# Minibinder mutations against dihydrofolate reductase

Target, dihydrofolate reductase: MISMIAAFSKGRVIGKDGEMPWHLPADLKHFKNVTSGHPVLMGRKTFESIGRPLPKRQNIVLTRDKDFTSQGIEVIHDFSEVDPLMADEKEFFVIGGATIYEQLMKKAERLYITEIEATFEGDTHFPPISDLEWKVVSSEKGIVDEKNPYPHTFIIYERI

Starting binder: RPSRLQRVAEEAERQGRLPERVEVPDAIRGGSAYRPVTVRRLLAFAELNEGDESMDAVMDRMADRVEAALLRR

Modelled complex:
């Protein structure tokens, strides 16, 4: 099963200048809890933004750069290589960025979305989530506090 | 407990006085490699690696670089 996980602000903003516009530790903890023990797929820019291979997970990086290698990751170069990697996995997570979300959206069966109730300038966005294709199956408000100042909701969507 | 990197990066963000990017050890390339990163990315890195002792040494070196940058202004 292919799942996507993302956090976005109003207008589905996921980034500006190659990074998240917010600091929201509760979302990073949620990300760790949801993805730990499962394979993760990301673009090269997302891998470089994270700054290391994520522990306790198979890390797969999709890039057109045939010369790119790094310790602790598996590199693929074509979206056609994704289906064989996901065939035996109970849950396989696409973790970004925007191009990877866009290309794999129609293959996803579940979306783990953190909706951040705030406005940030952004240059990259998560694909539209149509209520004709996706149904909310879980919705949990996150706790707002001094370290987590933005109202946020953890939502799980499943494909209809 | 928050790591030293987390505490130093939080203080740097509060002060708002750091350069846009700080040269820190590159945890992907390893060794003596350095790369420029924002304080926002350092905060995320510290959070993602909370409790991972294998990253303590590299995170301490990152914290050293942030402190040095704060002193330069």
């Amino acid at each position: 099963m292919i799942s996507m996980i993302a956090a976005f602000s109003k207008g589905r903003v996921i980034g500006k200048d190659g990074e998240m516009p917010w600091h929201l530790p509760a979302d990073l903890k949620h990300f760790k809890n949801v993805t730990s023990g499962h394979p993760v797929l990301m673009g090269r820019k997302t891998f470089e933004s994270i700054g290391r291979p994520l522990p306790k997970r198979q890390n797969i990086v999709l890039t057109r750069d045939k010369d790119f290698t790094s310790q602790g990751i598996e590199v693929i170069h074509d979206f056609s290589e994704v289906d064989p990697l996901m065939a035996d996995e109970k849950e396989f997570f696409v973790i970004g960025g925007a191009t990877i979300y866009e290309q794999l959206m129609k293959k996803a069966e579940r979306l783990y979305i953190t909706e951040i109730e705030a406005t940030f300038e952004g240059d990259t966005h998560f694909p539209p989530i149509s209520d004709l294709e996706w149904k909310v199956v879980s919705s949990e408000k996150g706790i707002v506090d001094e370290k987590n100042p933005y109202p946020h909701t953890f939502i799980i969507y499943e494909r209809i | 407990r928050p790591s030293r990197l987390q505490r130093v990066a939080e203080e740097a963000e509060r002060q708002g006085r750091l350069p846009e990017r700080v040269e820190v050890p590159d945890a992907i390339r390893g060794g003596s490699a350095y790369r420029p990163v924002t304080v926002r990315r350092l905060l995320a890195f510290a959070e993602l690696n909370e409790g991972d002792e294998s990253m303590d040494a590299v995170m301490d070196r990152m914290a050293d670089r942030v402190e040095a940058a704060l002193l330069r202004r």

All structures and outcomes here were computed, not measured in experiments.

## Round 1

With binder Leu43 to Asn and Glu47 to Asp, the design was predicted to grip far more loosely than the running best, then the starting binder. No reliable binding pose emerged. Leu43 had rested against target His23, while Glu47 had lain along target Pro25 and Leu28 and formed a salt bridge with Lys29. Asp keeps the charge but shortens the reach, and Asn gives up nonpolar surface, so either could have contributed.

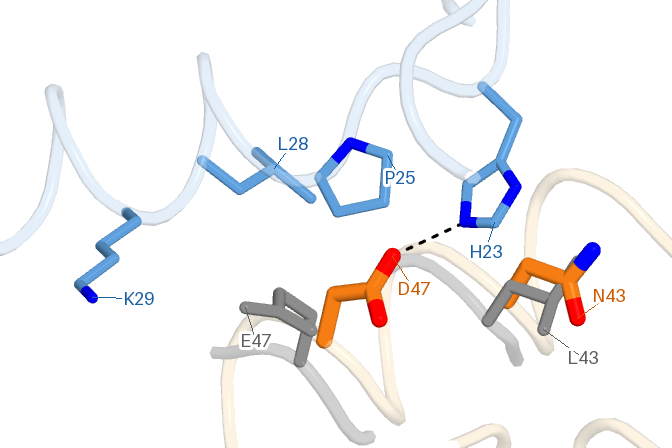
Glu47 to Asp and Leu43 to Asn near target His23, Pro25, Leu28 and Lys29, with old side chains gray, new ones orange and target residues blue. Only one of the repeated predictions is pictured each time, with dashes for its possible hydrogen bonds; the text counts only contacts that most of the models share.

## Round 2

Glu13 to Arg, Leu48 to Ile and Asn49 to Trp together made the binder far inferior to the running best in predicted binding. Its placement became uncertain. Glu13 had only grazed target His23, but Leu48 had sat against target Leu28, Phe31 and Lys32, and Asn49 had hydrogen-bonded to target Arg52. Ile branches closer to the backbone than Leu, and Trp cannot accept a hydrogen bond as Asn does.

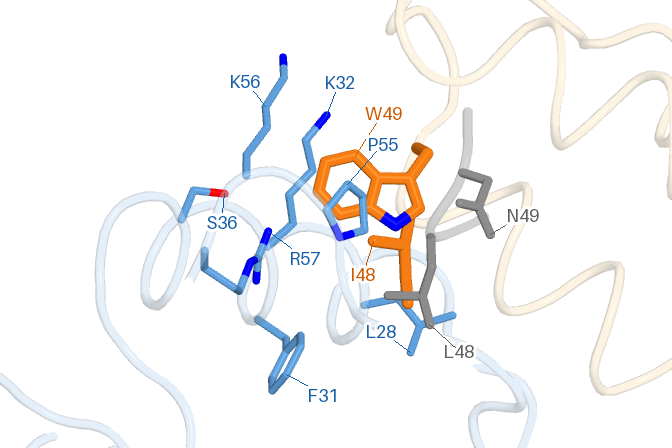
Leu48 to Ile and Asn49 to Trp near target Leu28, Phe31, Lys32 and Pro55.

## Round 3

The variant with Arg40 to His, Phe45 to Trp and Leu48 to Asp was a much weaker predicted binder than the running best, with no dependable pose. Arg40 had hydrogen-bonded to the backbone of target Pro21, and Phe45 had covered target Gly51 and Arg52. Asp48 introduced a charge where Leu had met target Leu28 and Phe31, a plausible cost, though not one tested alone.

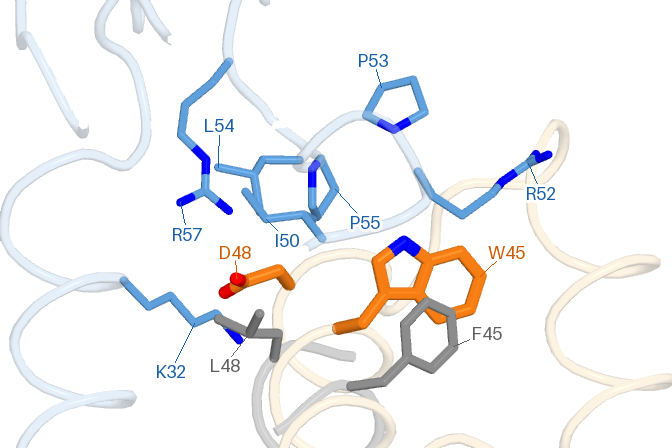
Leu48 to Asp and Phe45 to Trp near target Lys32, Ile50, Arg52 and Leu54.

## Round 4

Next came Arg35 to Val, Phe45 to Glu and Glu50 to Tyr: by prediction, a far worse binder than the running best. The complex could not be modelled convincingly. Val's side chain cannot replace Arg35's hydrogen bond to the backbone of target Glu48, and Glu lacks Phe45's flat ring. Glu50 had only brushed target Lys29 and Lys32.

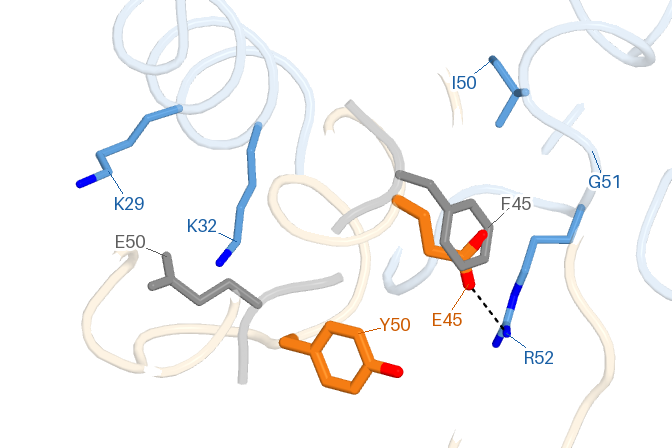
Phe45 to Glu and Glu50 to Tyr near target Lys29, Lys32, Gly51 and Arg52.

## Round 5

The mutations were Arg41 to Lys and Leu43 to Ile, and the predicted hold was looser than the running best's. Ile43 kept the contact with target His23. Lys41 leaned on target Glu19, giving up Arg41's hydrogen bond to the backbone of Gly18 and its contact with Ser49. Binder Arg40 also lost target Trp22. New contacts from binder Glu47 to target His23 and binder Leu48 to target Leu54 apparently did not compensate.

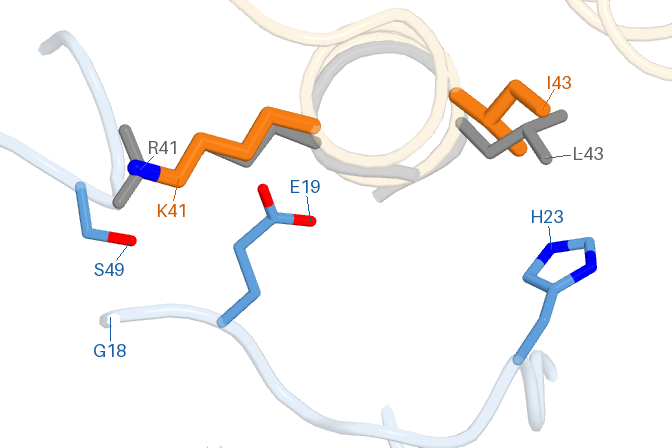
Arg41 to Lys and Leu43 to Ile near target Gly18, Glu19, His23 and Ser49.

## Round 6

Once Arg41 to His and Leu43 to Gly were made, the modelled grip was much looser than the running best's, and the pose was unresolved. His has less reach than Arg. Gly leaves no side chain to meet target His23 and may also have destabilized the binder's second helix.

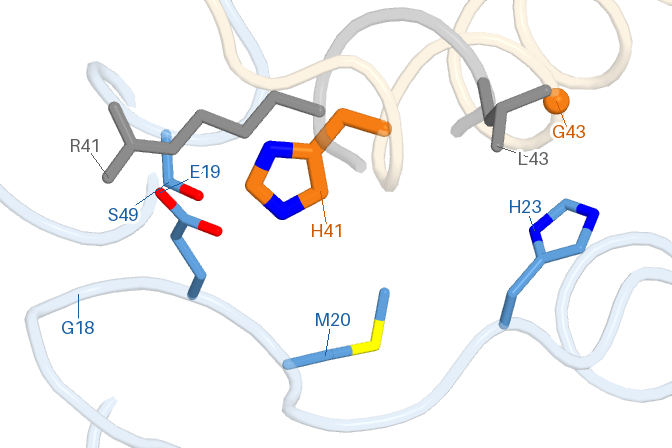
Arg41 to His and Leu43 to Gly near target Gly18, Glu19, His23 and Ser49.

## Round 7

Glu47 to Tyr with Arg65 to Ala made the binder superior in predicted binding, and the pair was carried forward. Tyr47, in the second helix, gave up the salt bridge to target Lys29 and a backbone hydrogen bond to Lys32, but lay against His23 as well as Pro25 and Leu28. Binder Ala44 gained contact with target Leu28, and binder Glu50 made a backbone hydrogen bond to target Lys32.

An aromatic ring plausibly suits this largely nonpolar patch. Position 65, in the third helix, made no lasting contact either way, though an indirect contribution remained possible.

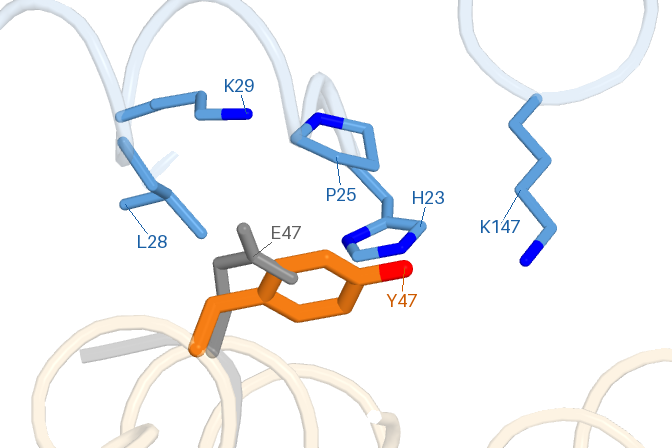
Glu47 to Tyr near target His23, Pro25, Leu28 and Lys29.

## Round 8

The variant with Ala27 to Val and Ser54 to Asp was a stronger predicted binder and became the running best. In a binder loop, Ala27 had only skimmed target Gly51 and Arg52, whereas the larger Val settled against Arg52. That added packing may have helped, although binder Arg41 lost contact with target Ser49. Position 54 had no persistent target contact, and its share was not separated.

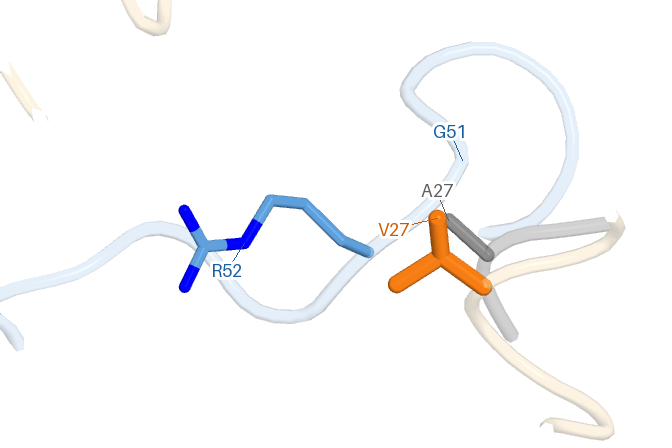
Ala27 to Val near target Gly51 and Arg52.

## Round 9

Then came Ile28 to Thr and Arg35 to Asp: computationally, a far worse binder than the running best, lacking a trustworthy pose. Thr offers less nonpolar surface for target Phe47 and Gly51, which Ile28 had covered. Asp35 could not donate Arg's side-chain hydrogen bond to the backbone of target Glu48, and might also have been repelled by that acidic residue.

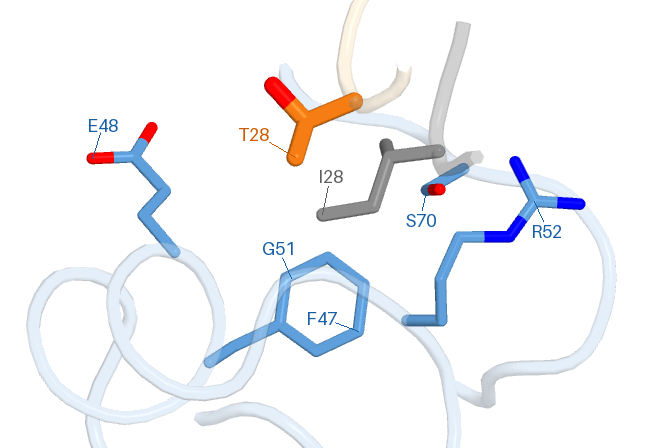
Ile28 to Thr near target Phe47, Glu48 and Gly51.

## Round 10

The mutations were Glu13 to Lys, Phe45 to Val and Met55 to Asp, and the predicted hold was far looser than the running best's. Phe45 and Met55 had both pressed against target Arg52. Val45 met target Ile50 instead, Asp55 made no stable contact, and Lys13 merely grazed target His23.

Binder Glu10 also lost its salt bridge to target Lys147, and binder Arg40 lost target Pro21 and His23. Despite new contacts with target Ser49, Leu54 and Pro55, uncovering Arg52 may have been costly.

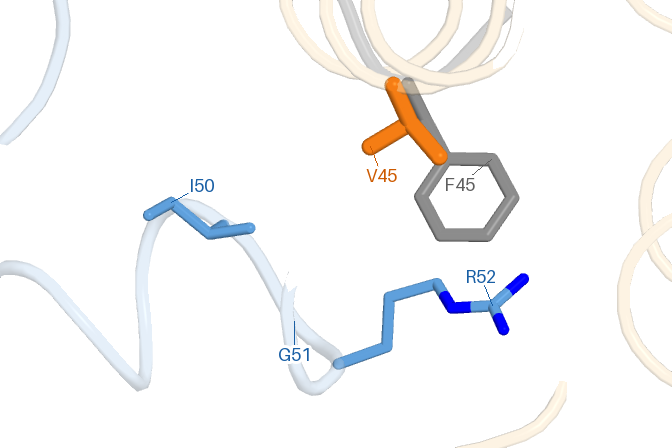
Phe45 to Val near target Ile50, Gly51 and Arg52.

## Round 11

With Val27 to Trp and Asn49 to Trp, the binder was expected to grip far more loosely than the running best. No convincing arrangement was found. Both original residues had engaged target Arg52, Val by packing and Asn by a hydrogen bond, so two bulky rings may have crowded that site.

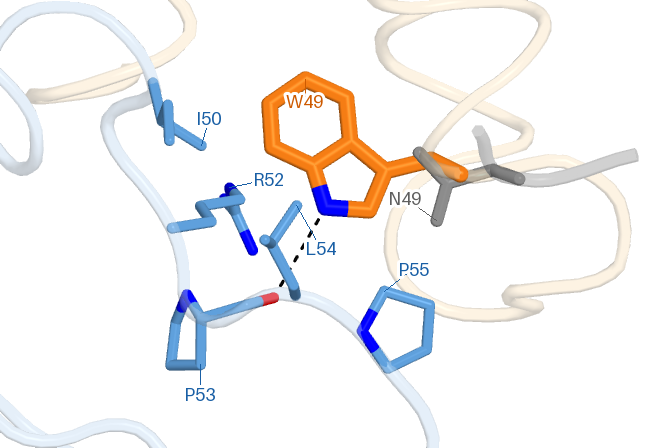
Asn49 to Trp near target Arg52, Pro53, Leu54 and Pro55.

## Round 12

Glu13 to Gln with Phe45 to Pro left the binder far inferior to the running best in predicted binding, with its position in doubt. Glu13 had no regular target contact, making Pro45 the likelier cause. It removed the ring beside target Arg52 and placed a helix-breaking residue in the second helix.

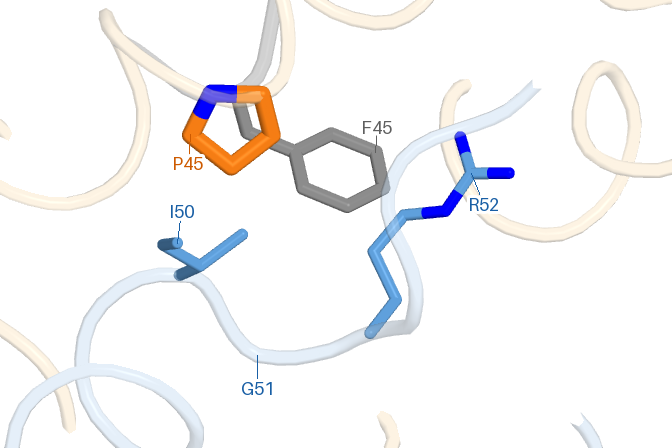
Phe45 to Pro near target Ile50, Gly51 and Arg52.

## Round 13

The variant with Arg40 to Gln and Phe45 to Asp was a much weaker predicted binder than the running best and did not dock reliably. Arg40 had engaged target Pro21, Trp22 and His23, and Gln is shorter and uncharged. Asp45 might seem a natural partner for target Arg52, but like Glu in round 4, it did not rescue a variant lacking the ring.

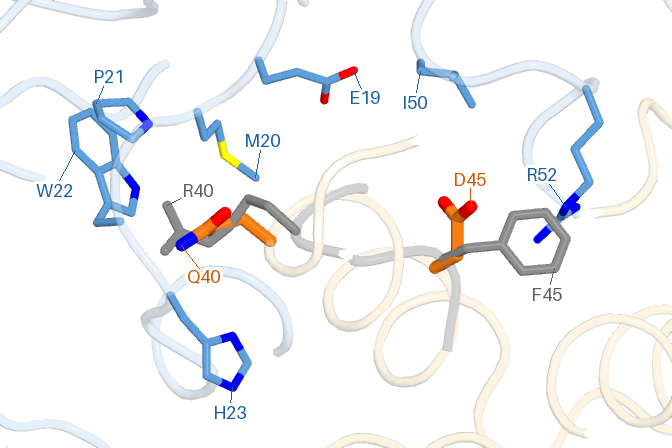
Arg40 to Gln and Phe45 to Asp near target Pro21, Trp22, His23 and Arg52.

## Round 14

Next were Arg41 to Gln and Tyr47 to Glu: a roughly neutral change by prediction, so the running best stayed. Gln41 lost the hydrogen bond to target Gly18. Glu47 kept target Pro25 and Leu28 but lost His23, and took over the backbone hydrogen bond to Lys32 from binder Glu50. Binder Ala44 lost target Leu28.

Binder Arg40 traded its hydrogen bond to target Pro21 for packing there and a salt bridge with Glu19, which may have offset the losses. Neither Arg41 nor Tyr47 appeared indispensable.

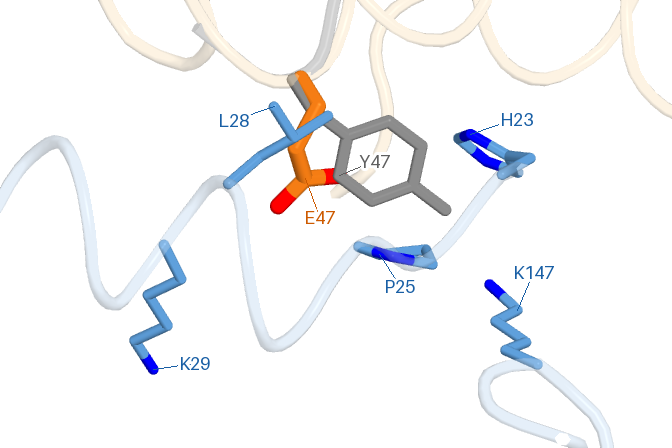
Tyr47 to Glu near target His23, Pro25, Leu28 and Lys29.

## Round 15

The mutations were Ala44 to Trp and Phe45 to Trp, and the predicted hold was far looser than the running best's, with no credible pose. Ala44 had fitted against target Leu28 and Phe45 against target Arg52. Neighboring tryptophans probably needed more room than this face allowed.

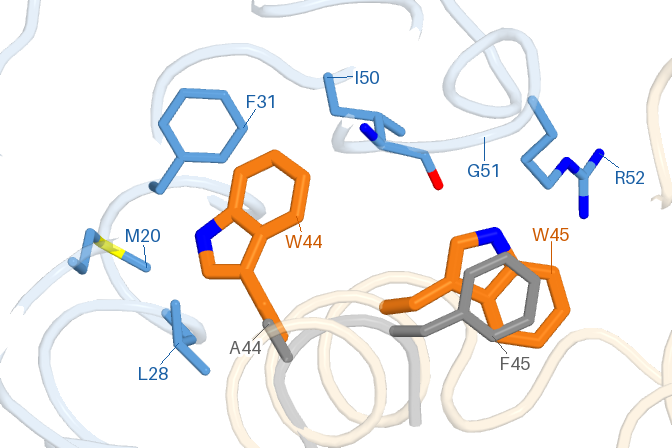
Ala44 to Trp and Phe45 to Trp near target Leu28, Phe31, Ile50 and Arg52.

## Round 16

Once Gln6 to Glu and Ile28 to Tyr were made, the computed grip was much looser than the running best's, and the pose was uncertain. Gln6 had only brushed target Lys147, whereas Ile28 had nestled against target Phe47 and Gly51. Together with round 9, this hinted that position 28 needed Ile's shape, although both rounds included another mutation.

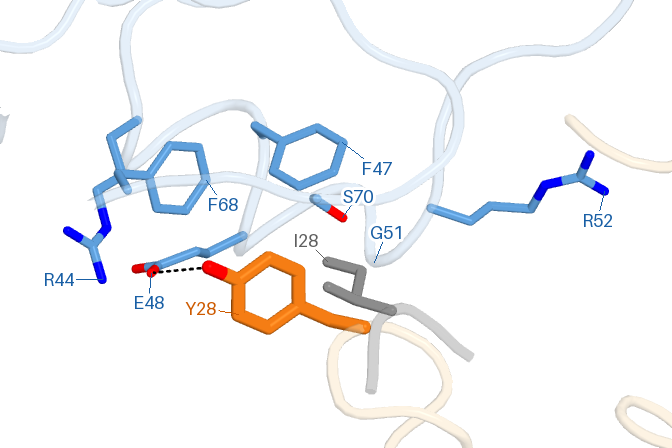
Ile28 to Tyr near target Phe47, Glu48, Gly51 and Ser70.

## Round 17

Glu10 to Arg with Glu50 to Lys made the binder far inferior to the running best in predicted binding. In the first helix, a salt bridge to target Lys147 became a close pairing of positive charges. Lys50 lost the backbone hydrogen bond to target Lys32 and hardly reached it. Both reversals put positive charge near a target lysine, plausibly outweighing binder Arg41's regained contact with target Ser49.

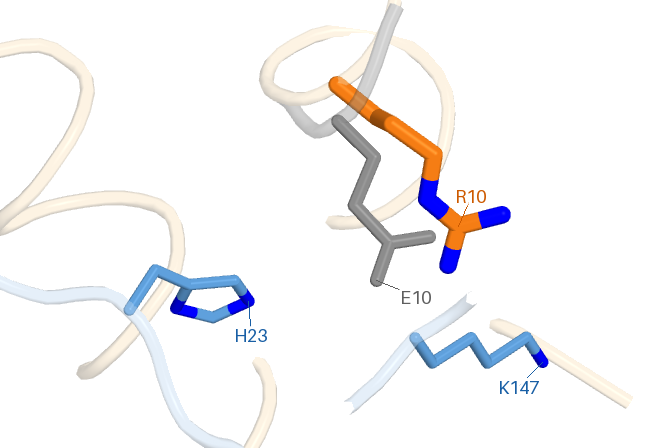
Glu10 to Arg near target His23 and Lys147.

## Round 18

The variant with Gln6 to Arg, Ala12 to Leu and Pro36 to Glu was a stronger predicted binder than the running best, and all three were kept. The mutated residues' contacts did not explain this: Arg6 put a like charge near target Lys147, and positions 12 and 36 made no sustained contact. Binder Arg40 lost target His23 but gained a salt bridge to Glu19, and binder Arg41 regained target Ser49, so the benefit may have been indirect.

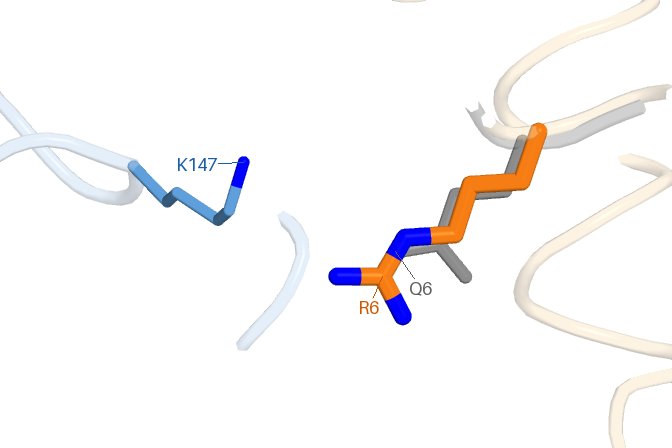
Gln6 to Arg near target Lys147.

## The final design

The best design overall combined the mutations from rounds 7, 8 and 18. It had a confidently modelled interface and was predicted to bind far better than the start.

Final binder: RPSRLRRVAEELERQGRLPERVEVPDVIRGGSAYREVTVRRLLAFAYLNEGDEDMDAVMDRMADAVEAALLRR

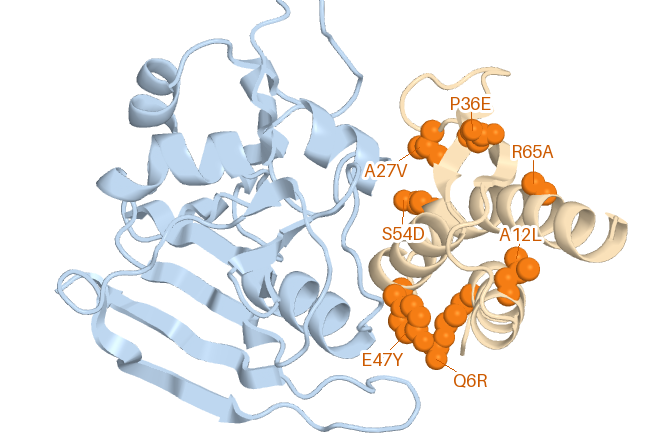
The final complex, with the target pale blue, the binder pale orange and side chains that differ from the start as orange spheres.

## What the predictions favor

Because mutations came in groups, these preferences are inferences. The predictions favor surrounding target Arg52 with nonpolar packing from binder Val27, Phe45 and Met55, a hydrogen bond from Asn49 and a salt bridge from Asp52. Every variant replacing Phe45 fared far worse.

On the target surface formed by His23, Pro25, Leu28 and Phe31, they favor binder Leu43, a small Ala44, Leu48 and, less firmly, an aromatic Tyr47. Binder Ile28 suits target Phe47 and Gly51.

For polar contacts, they favor long hydrogen-bond donors in binder Arg35, for target Glu48's backbone, and Arg40, for target Glu19, which binder Thr38 also hydrogen-bonds. Binder Arg41 at target Gly18 seems more negotiable. Binder Glu10 and Glu50 suit target Lys147 and Lys32.

The predictions argue against bulky rings at binder positions 27, 28, 44 and 49, acids at 35, 45, 48 and 55, Gly or Pro in the second helix, and reversing the charges at 10 and 50 together.